Shaping an antibody against a Helicobacter ribonuclease P protein

The target is the protein component of Helicobacter ribonuclease P, the enzyme that trims precursor transfer RNAs. Its binding site is largely helical, mixing greasy patches with charged side chains. Binding outcomes here, like the structures behind them, come from computation, and none has been measured.

Target sequence: MNTLKNKAEFDFVYKNGRRHYGEFFNLYVLNFSHPSLQKREFSYKEKKILSSFCNAREKFFLGLSVSKKIGNSPERNKIKRRFRAFCRQYHHLFPETIIIFMAKDGVSAMQYAQMEKEILGFLPKVAGKKSA

Starting antibody variable domains: VH: DVQLQESGPSLVKPSQTLSLTCSVTGDSISSGFWSWIRKFPGNRLEYMGYVFYNGATYYNPSLKSRISITRDTSKNQYYLDLNSVTTEDTATYYCANYFKDYWGQGTLVTVSA VL: DIVLTQSPATLSVTPGNSVSLSCRASQSIDEFLHWYQQKSHESPRLLIKYISTRASGIPSRFRGRGRGTRFRLSINSVETEDFGMYFCQQTFPPTITFGGGTKLEIK

Predicted complex (target, then binder):
Amino acid sequence: MNTLKNKAEFDFVYKNGRRHYGEFFNLYVLNFSHPSLQKREFSYKEKKILSSFCNAREKFFLGLSVSKKIGNSPERNKIKRRFRAFCRQYHHLFPETIIIFMAKDGVSAMQYAQMEKEILGFLPKVAGKKSA
Amino acid sequence: DVQLQESGPSLVKPSQTLSLTCSVTGDSISSGFWSWIRKFPGNRLEYMGYVFYNGATYYNPSLKSRISITRDTSKNQYYLDLNSVTTEDTATYYCANYFKDYWGQGTLVTVSA
Amino acid sequence: DIVLTQSPATLSVTPGNSVSLSCRASQSIDEFLHWYQQKSHESPRLLIKYISTRASGIPSRFRGRGRGTRFRLSINSVETEDFGMYFCQQTFPPTITFGGGTKLEIK
Repeated sequence: MNTLKNKAEFDFVYKNGRRHYGEFFNLYVLNFSHPSLQKREFSYKEKKILSSFCNAREKFFLGLSVSKKIGNSPERNKIKRRFRAFCRQYHHLFPETIIIFMAKDGVSAMQYAQMEKEILGFLPKVAGKKSA
Repeated sequence: DVQLQESGPSLVKPSQTLSLTCSVTGDSISSGFWSWIRKFPGNRLEYMGYVFYNGATYYNPSLKSRISITRDTSKNQYYLDLNSVTTEDTATYYCANYFKDYWGQGTLVTVSA
Repeated sequence: DIVLTQSPATLSVTPGNSVSLSCRASQSIDEFLHWYQQKSHESPRLLIKYISTRASGIPSRFRGRGRGTRFRLSINSVETEDFGMYFCQQTFPPTITFGGGTKLEIK
């Protein structure tokens, strides 16, 4: 799976993706092969970003937003590791998808099973359908 | 209520393909994860793999060359095919959902000459 | 491969007493450790997921603890319905494996 590299890629997903507001984290999720994106007017830079997602060999991208106010470096790294593990386990189930995880206050106390259930409840609403 | 039921032969000869069906009622296999697990004589469990609703699969690496898990959403069934069986594949085979909240009753498959 | 070693292989207990079952992983598996119960002539059932989260309908006498490579399942005040096999399972990506099991039997 791939990671988002820069602010422009994050901003693209924030602008064009669907949003989930949770108590301890937010999600921003974009199915970058969805036909509705073909109807949008994009700048040259935005078209280049979208093209890079569509042309990637692995079509799943992860973004993490965990500000320093969330905790110290070990605490932030634990939060990041949990979400990376979620993506490693499930990314093959949601092709052509970008997920940004944005941590909020209190996320460190959340159980992994709770995070897992909440994300899996939201992703099917956004992800493209592949099967016949 | 969700119910899972295994069906298929109870006896398979060595070198043949073991084929099992899991029939699901009370839930749709168009969502979630659908697994096969087996229990050997001596009470050892082995996780064999799963199929996700979109057709994506996970297979235990020890079985990767021999295993196939498929589905037919129109019948609400998913399947196990295990090729080139030996007597070491004698086990009780279970189907289960990913959260393991519901299991089939299991079916004993004996591999014998 | 990640190997889970369960101990003891058999544990004899009088109903009402408390027990602790051990599961040790050959490498760190973070929080990706789960516990299953299987009674005689029944299918397995999930007890605990992610070290300490009880599955729906599981009594509070079942508790999981651990970190990294060392995990325990505690059963406070064992009841007669609790006798059977107990398996730990790891789901640390990319693999999924079970431990060898502990048999809980009446003393």

Numbering runs sequentially along each chain. Antibody residues are marked heavy or light, and unmarked residues belong to the target. Initially, the heavy chain covers Tyr90, Leu93 and Phe94, while the light chain reaches Arg81, Arg82, Ala85 and the stretch around Tyr112. Each mutant is built on and compared with the baseline, the best design so far.

Problem: What do heavy Asn54Ser and light Phe32Val/Tyr50Ser do?

Solution: The mutant comes out behind in the prediction, with no reliable pose. In the baseline, heavy Asn54 hydrogen-bonds to the Leu93 backbone, both light-chain rings rest on Tyr112, and light Tyr50 bonds to Glu116. The smaller replacements may fall short of these partners.

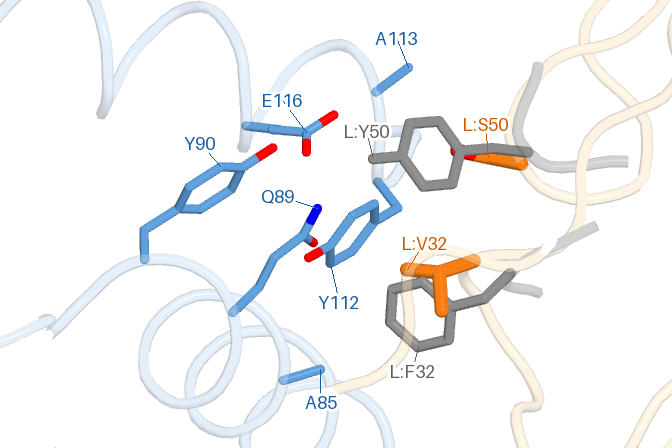
Light Tyr50Ser/Phe32Val near Ala85, Tyr112 and Glu116, with old side chains gray, new ones orange and target residues blue. In every panel, a dashed line is a polar contact in that particular model; a bond that most other predictions lack is treated as absent in the text.

Problem: How does light Ser52Asp, in CDR-L2, fare?

Solution: It underperforms in silico. The serine only grazes Gln111, and the aspartate mutant cannot be placed confidently. So faint a contact does not explain the result.

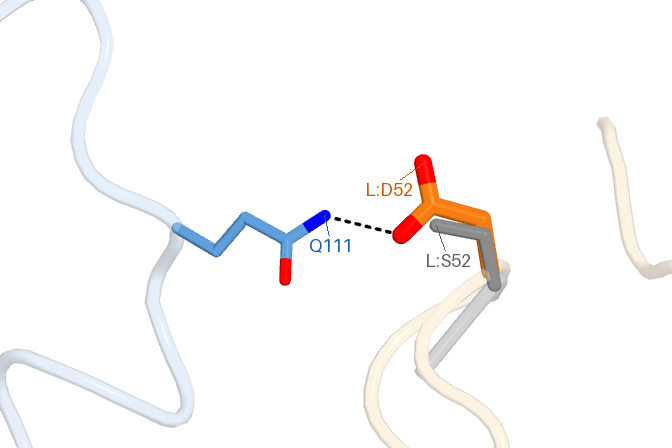
Light Ser52Asp beside Gln111.

Problem: What follows from heavy Tyr98Leu/Phe99Arg in CDR-H3?

Solution: The modelled interface deteriorates, and the pose becomes uncertain. Leucine lacks the hydroxyl that lets heavy Tyr98 bond to Gln89. Heavy Phe99 brushes Glu116, but any attraction arginine offers there seems insufficient to rescue the pair.

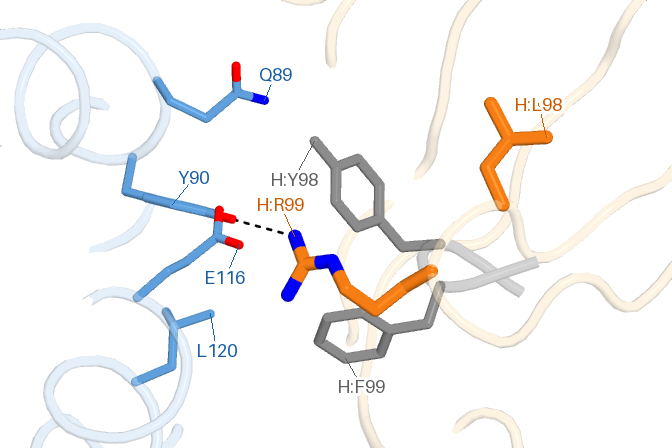
Heavy Tyr98Leu/Phe99Arg near Gln89, Tyr90, Glu116 and Leu120.

Problem: And heavy Phe33Ile/Phe52Leu/Ala56Gly, across CDR-H1 and CDR-H2?

Solution: This mutant falls behind in the prediction, without a dependable pose. The phenylalanines flank Leu93, heavy Phe33 also touching Tyr90 and heavy Phe52 touching Phe94, while heavy Ala56 skims His92 and Leu93. Shrinking them together may leave this greasy patch poorly covered.

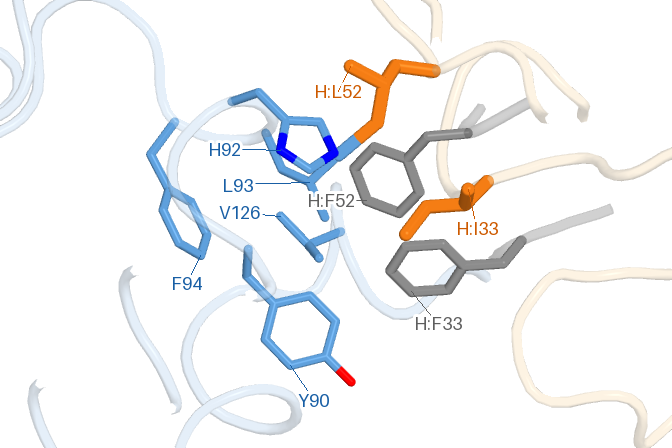
Heavy Phe33Ile/Phe52Leu near Tyr90, Leu93 and Phe94.

Problem: What does heavy Phe52Leu do alone?

Solution: It also underperforms in silico, and no convincing pose emerges. Leucine stays hydrophobic but lacks the ring's broad face, which may matter for covering Leu93 and Phe94 in this baseline.

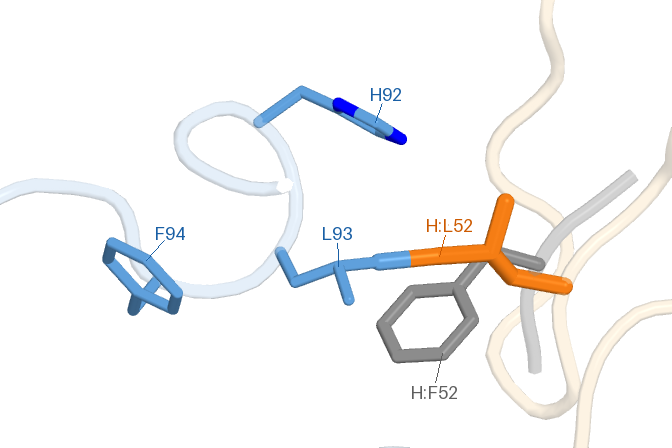
Heavy Phe52Leu beside His92, Leu93 and Phe94.

Problem: How about light Thr91Tyr in CDR-L3?

Solution: The modelled interface deteriorates. Threonine sits at the edge of Gln89, and the much larger tyrosine yields no trustworthy pose. The contacts do not reveal why.

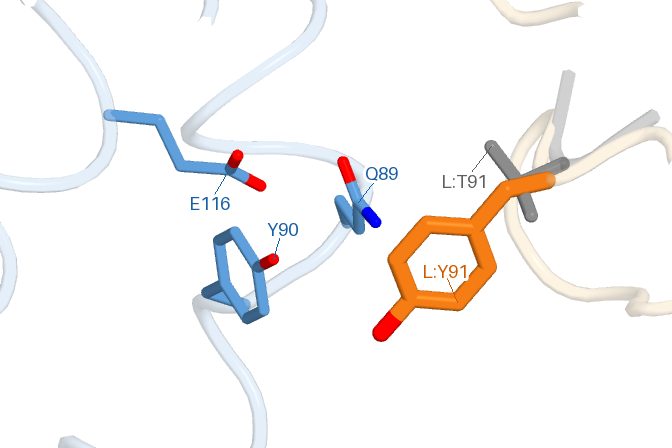
Light Thr91Tyr near Gln89, Tyr90 and Glu116.

Problem: What happens with light Pro93Asn, in the same loop?

Solution: It comes out ahead in the prediction and becomes the baseline. Proline lies against Arg88 and Gln89, whereas asparagine only brushes Gln89, and the pose shifts. Heavy Phe52 gains packing on Pro124, heavy Tyr58 on His92 and light Phe92 on Arg88. Heavy Asn54 loses its Leu93 bond, and light Glu31 packs less. Removing proline's constraint may let the antibody settle better overall.

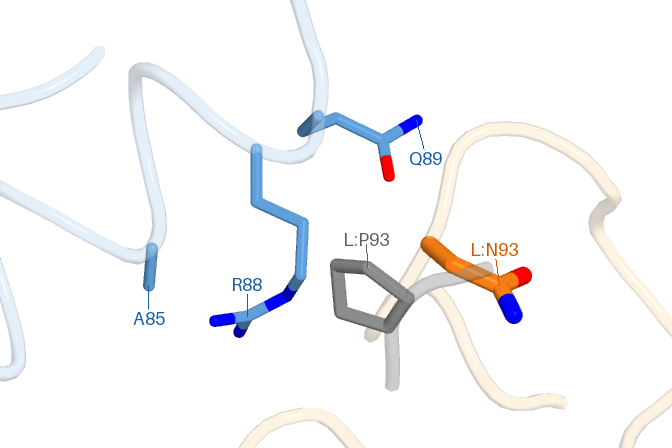
Light Pro93Asn near Ala85, Arg88 and Gln89.

Problem: Where do heavy Phe52Asn and light Asp30Tyr/Tyr50Met lead?

Solution: The mutant lands far behind in the prediction, with no credible pose. Polar asparagine probably suits the greasy Leu93, Phe94 and Pro124 poorly. Methionine cannot reproduce light Tyr50's hydroxyl bond to Glu116, and losing light Asp30 removes a negative charge near Arg81 and Arg88. Any of these could contribute.

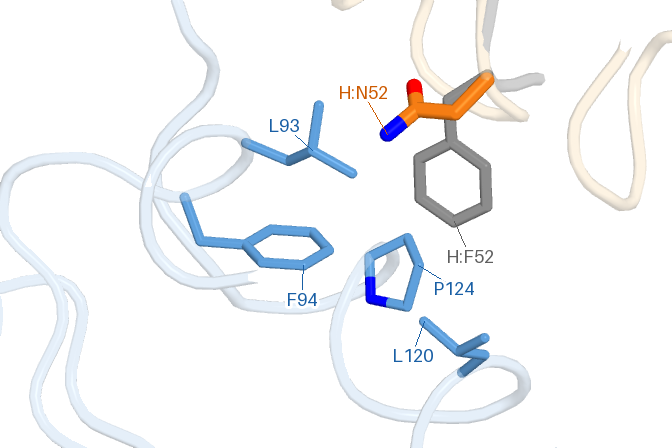
Heavy Phe52Asn, laid onto the earlier design's pose, near Leu93, Phe94 and Pro124.

Problem: What comes of heavy Tyr98Trp and light Glu31Phe/Thr53Tyr?

Solution: They underperform in silico, leaving the pose unresolved. Phenylalanine cannot keep light Glu31's salt bridge to Arg82. Heavy Tyr98 and light Thr53 only skim Tyr90 and Gln111, respectively, and the added bulk may fit awkwardly.

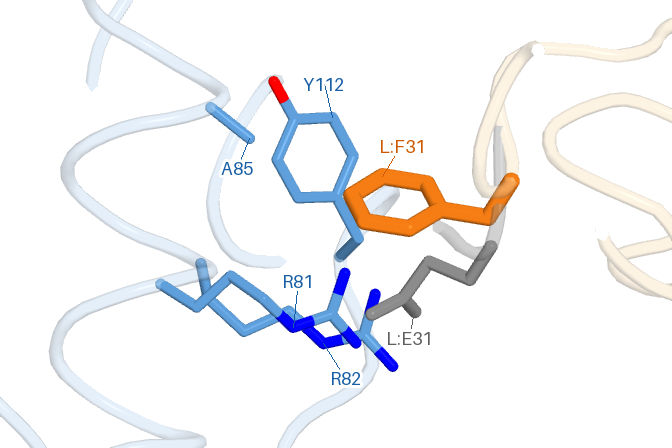
Light Glu31Phe near Arg81, Arg82 and Tyr112.

Problem: How do heavy Asn54Asp and light Phe32Tyr fare?

Solution: The modelled interface deteriorates sharply, with no secure pose. Heavy Asn54 hovers near Leu93, Phe94, Pro124 and Lys129, and light Phe32 nestles against Ala85 and Tyr112. Burying a new charge or hydroxyl could be costly, though the two effects cannot be separated.

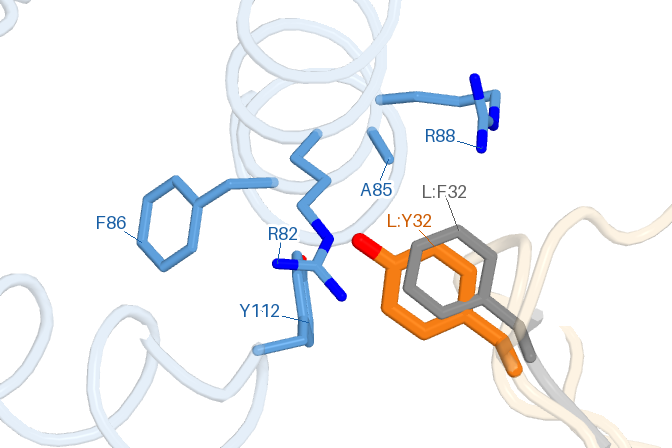
Light Phe32Tyr, laid onto the earlier design's pose, near Ala85, Phe86 and Tyr112.

Problem: What about heavy Tyr53Val with light Thr91Tyr?

Solution: The pair outperforms the baseline in silico by a wide margin, and both are kept. Valine retains the packing on Pro124, and light Tyr91 bonds to Gln89 through its backbone. Heavy Asn54 regains its Leu93 bond, light Phe32 reaches Gln89 and light Thr53 bonds to Gln111. Losses include light Glu31's bridge to Arg82 and heavy Tyr58's contact with His92. Light Thr91Tyr loses alone on the starting design, so its effect may depend on heavy Val53 or light Asn93.

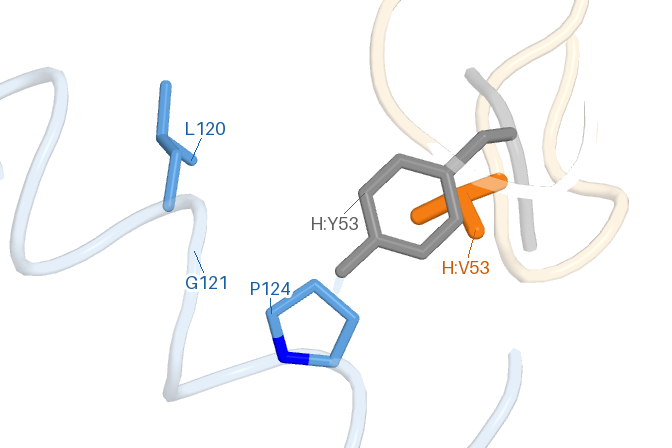
Heavy Tyr53Val near Leu120, Gly121 and Pro124.

Problem: What do heavy Asn54Leu/Ala56Trp and light Tyr50Ile bring?

Solution: The mutant trails far behind in the prediction and cannot be reliably positioned. Leucine's side chain cannot hydrogen-bond to the Leu93 backbone, tryptophan may crowd Lys130 where alanine fits, and isolation of either effect is impossible here. Isoleucine also removes the light-chain ring resting on Tyr112.

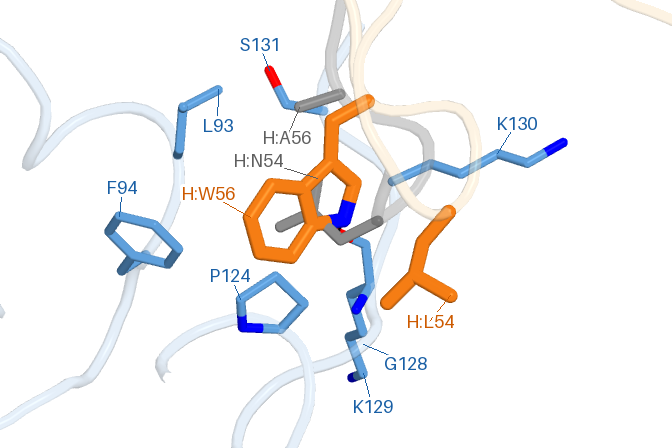
Heavy Asn54Leu/Ala56Trp near Leu93, Phe94 and Lys130.

Problem: And heavy Tyr50Phe/Asn54Tyr with light Tyr91Arg?

Solution: The modelled interface deteriorates badly, and the pose is unclear. Phenylalanine keeps a ring at the position facing Leu93, but tyrosine may be too large to make heavy Asn54's bond to that residue's backbone. Arginine adds a charge where light Tyr91 meets Gln89. The blame cannot be apportioned.

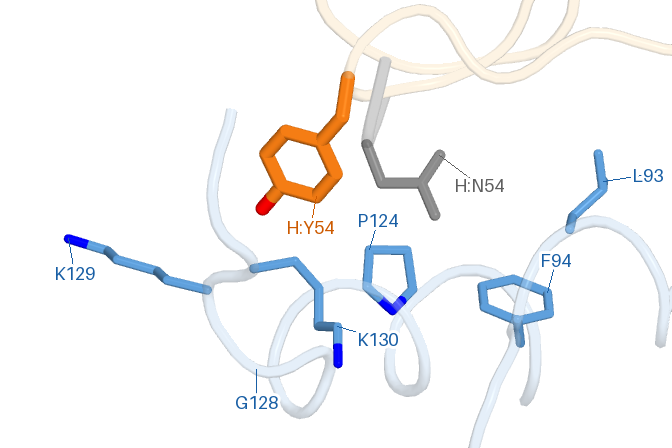
Heavy Asn54Tyr near Leu93, Phe94 and Lys129.

Problem: What results from heavy Phe33Leu and light Glu31Asp/Asn93Asp?

Solution: They come out behind in the prediction. Heavy Leu33 keeps Leu120 but lets go of Tyr90 and Leu93. Light Asp93 loses asparagine's hydrogen bonds to Arg88 and Gln89, perhaps partly because its side chain cannot donate one. Light Asp31 switches its salt bridge from Arg81 to Arg82. Heavy Asn54's Leu93 bond also goes, and gains such as light Tyr91 bonding to Glu116 apparently do not compensate.

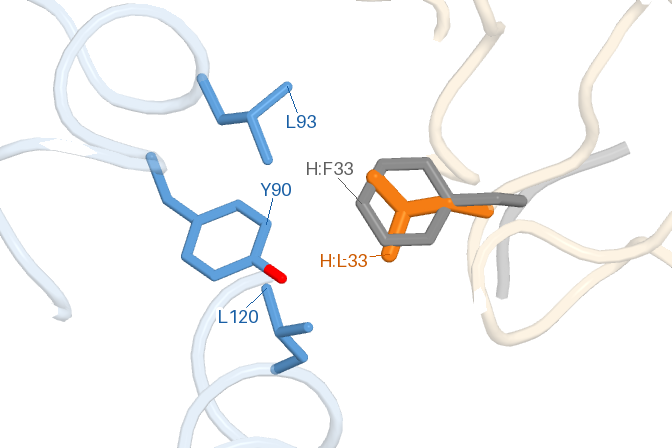
Heavy Phe33Leu near Tyr90, Leu93 and Leu120.

Problem: What does light Phe32Val, in CDR-L1, do alone?

Solution: It underperforms in silico. Phenylalanine spans Ala85, Gln89 and Tyr112, while valine reaches only Tyr112. Light Asn93 loses its hold on Gln89 and light Thr53 its bond to Gln111, although light Glu31 gains contacts with Arg82 and Tyr112. The ring probably helps seat the neighboring loops.

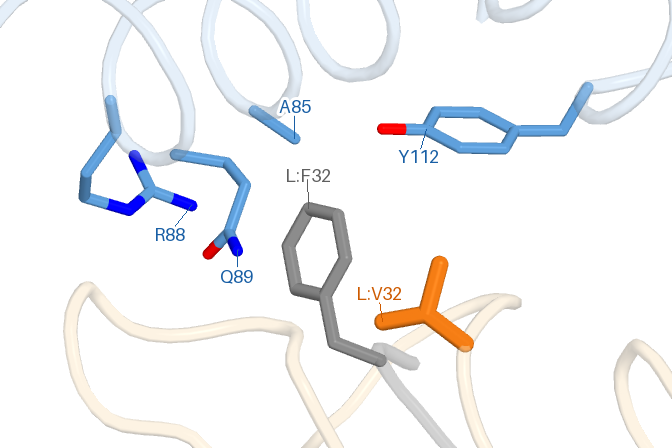
Light Phe32Val near Ala85, Gln89 and Tyr112.

Problem: How do heavy Phe52Leu/Asp101Glu and light Ile51Val fare?

Solution: The modelled interface improves, and all are kept. Heavy Leu52 preserves the packing on Leu93, Phe94 and Pro124. Heavy Glu101, longer than the aspartate that has no steady contact, forms a salt bridge with Lys117. Light position 51 has no lasting target contact either way. Heavy Asn54 adds a bond to the Gly128 backbone, and heavy Ala56 meets Leu93. The new bridge is a plausible contributor, but no substitution is isolated.

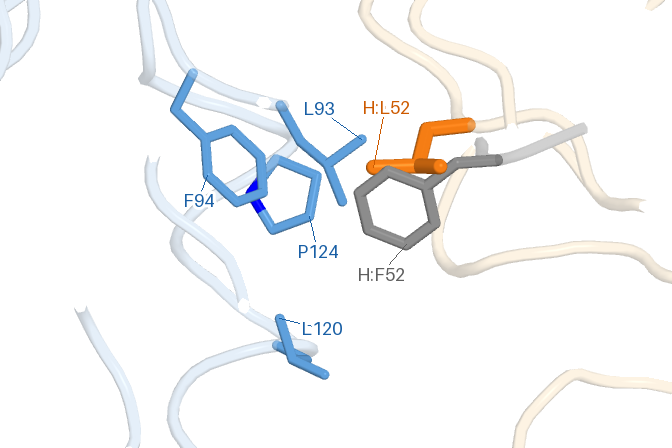
Heavy Phe52Leu near Leu93, Phe94, Leu120 and Pro124.

That mutant is the overall best, carrying heavy Phe52Leu/Tyr53Val/Asp101Glu and light Ile51Val/Thr91Tyr/Pro93Asn. It comes out far ahead of the start in the prediction, with a confidently modelled interface.

Final sequences: VH: DVQLQESGPSLVKPSQTLSLTCSVTGDSISSGFWSWIRKFPGNRLEYMGYVLVNGATYYNPSLKSRISITRDTSKNQYYLDLNSVTTEDTATYYCANYFKEYWGQGTLVTVSA VL: DIVLTQSPATLSVTPGNSVSLSCRASQSIDEFLHWYQQKSHESPRLLIKYVSTRASGIPSRFRGRGRGTRFRLSINSVETEDFGMYFCQQYFNPTITFGGGTKLEIK

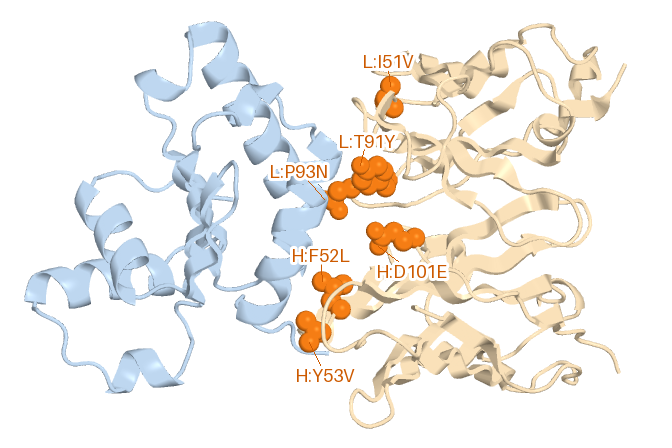
The final complex, with the target pale blue, the binder pale orange and side chains that differ from the start as orange spheres.

The predictions favor hydrophobic cover over Tyr90, Leu93, Phe94, Leu120 and Pro124. Heavy Phe33 and Tyr50 supply rings, while leucine and valine suffice at heavy 52 and 53 in the final setting. Heavy Asn54 provides a compact amide for the target's backbone, beside the small heavy Ala56. In CDR-H3, heavy Tyr98 meets Tyr90, heavy Phe99 lies against Lys117 and Leu120, and heavy Glu101 pairs with Lys117.

On the light chain, the predictions favor rings at light Phe32 and Tyr50 against Tyr112. They also favor hydrogen bonding from light Tyr91 and Asn93 to Arg88, Gln89, His92 and Glu116.

The clearest things to avoid are shrinking light Phe32 and adding an acid at light 52, each tested alone. Replacing heavy Phe33, heavy Asn54 or light Tyr50 also looks risky, though that evidence comes only from combinations. Context matters too: heavy Phe52Leu and light Thr91Tyr each lose alone on the starting design, yet both belong to the design with the best predicted binding.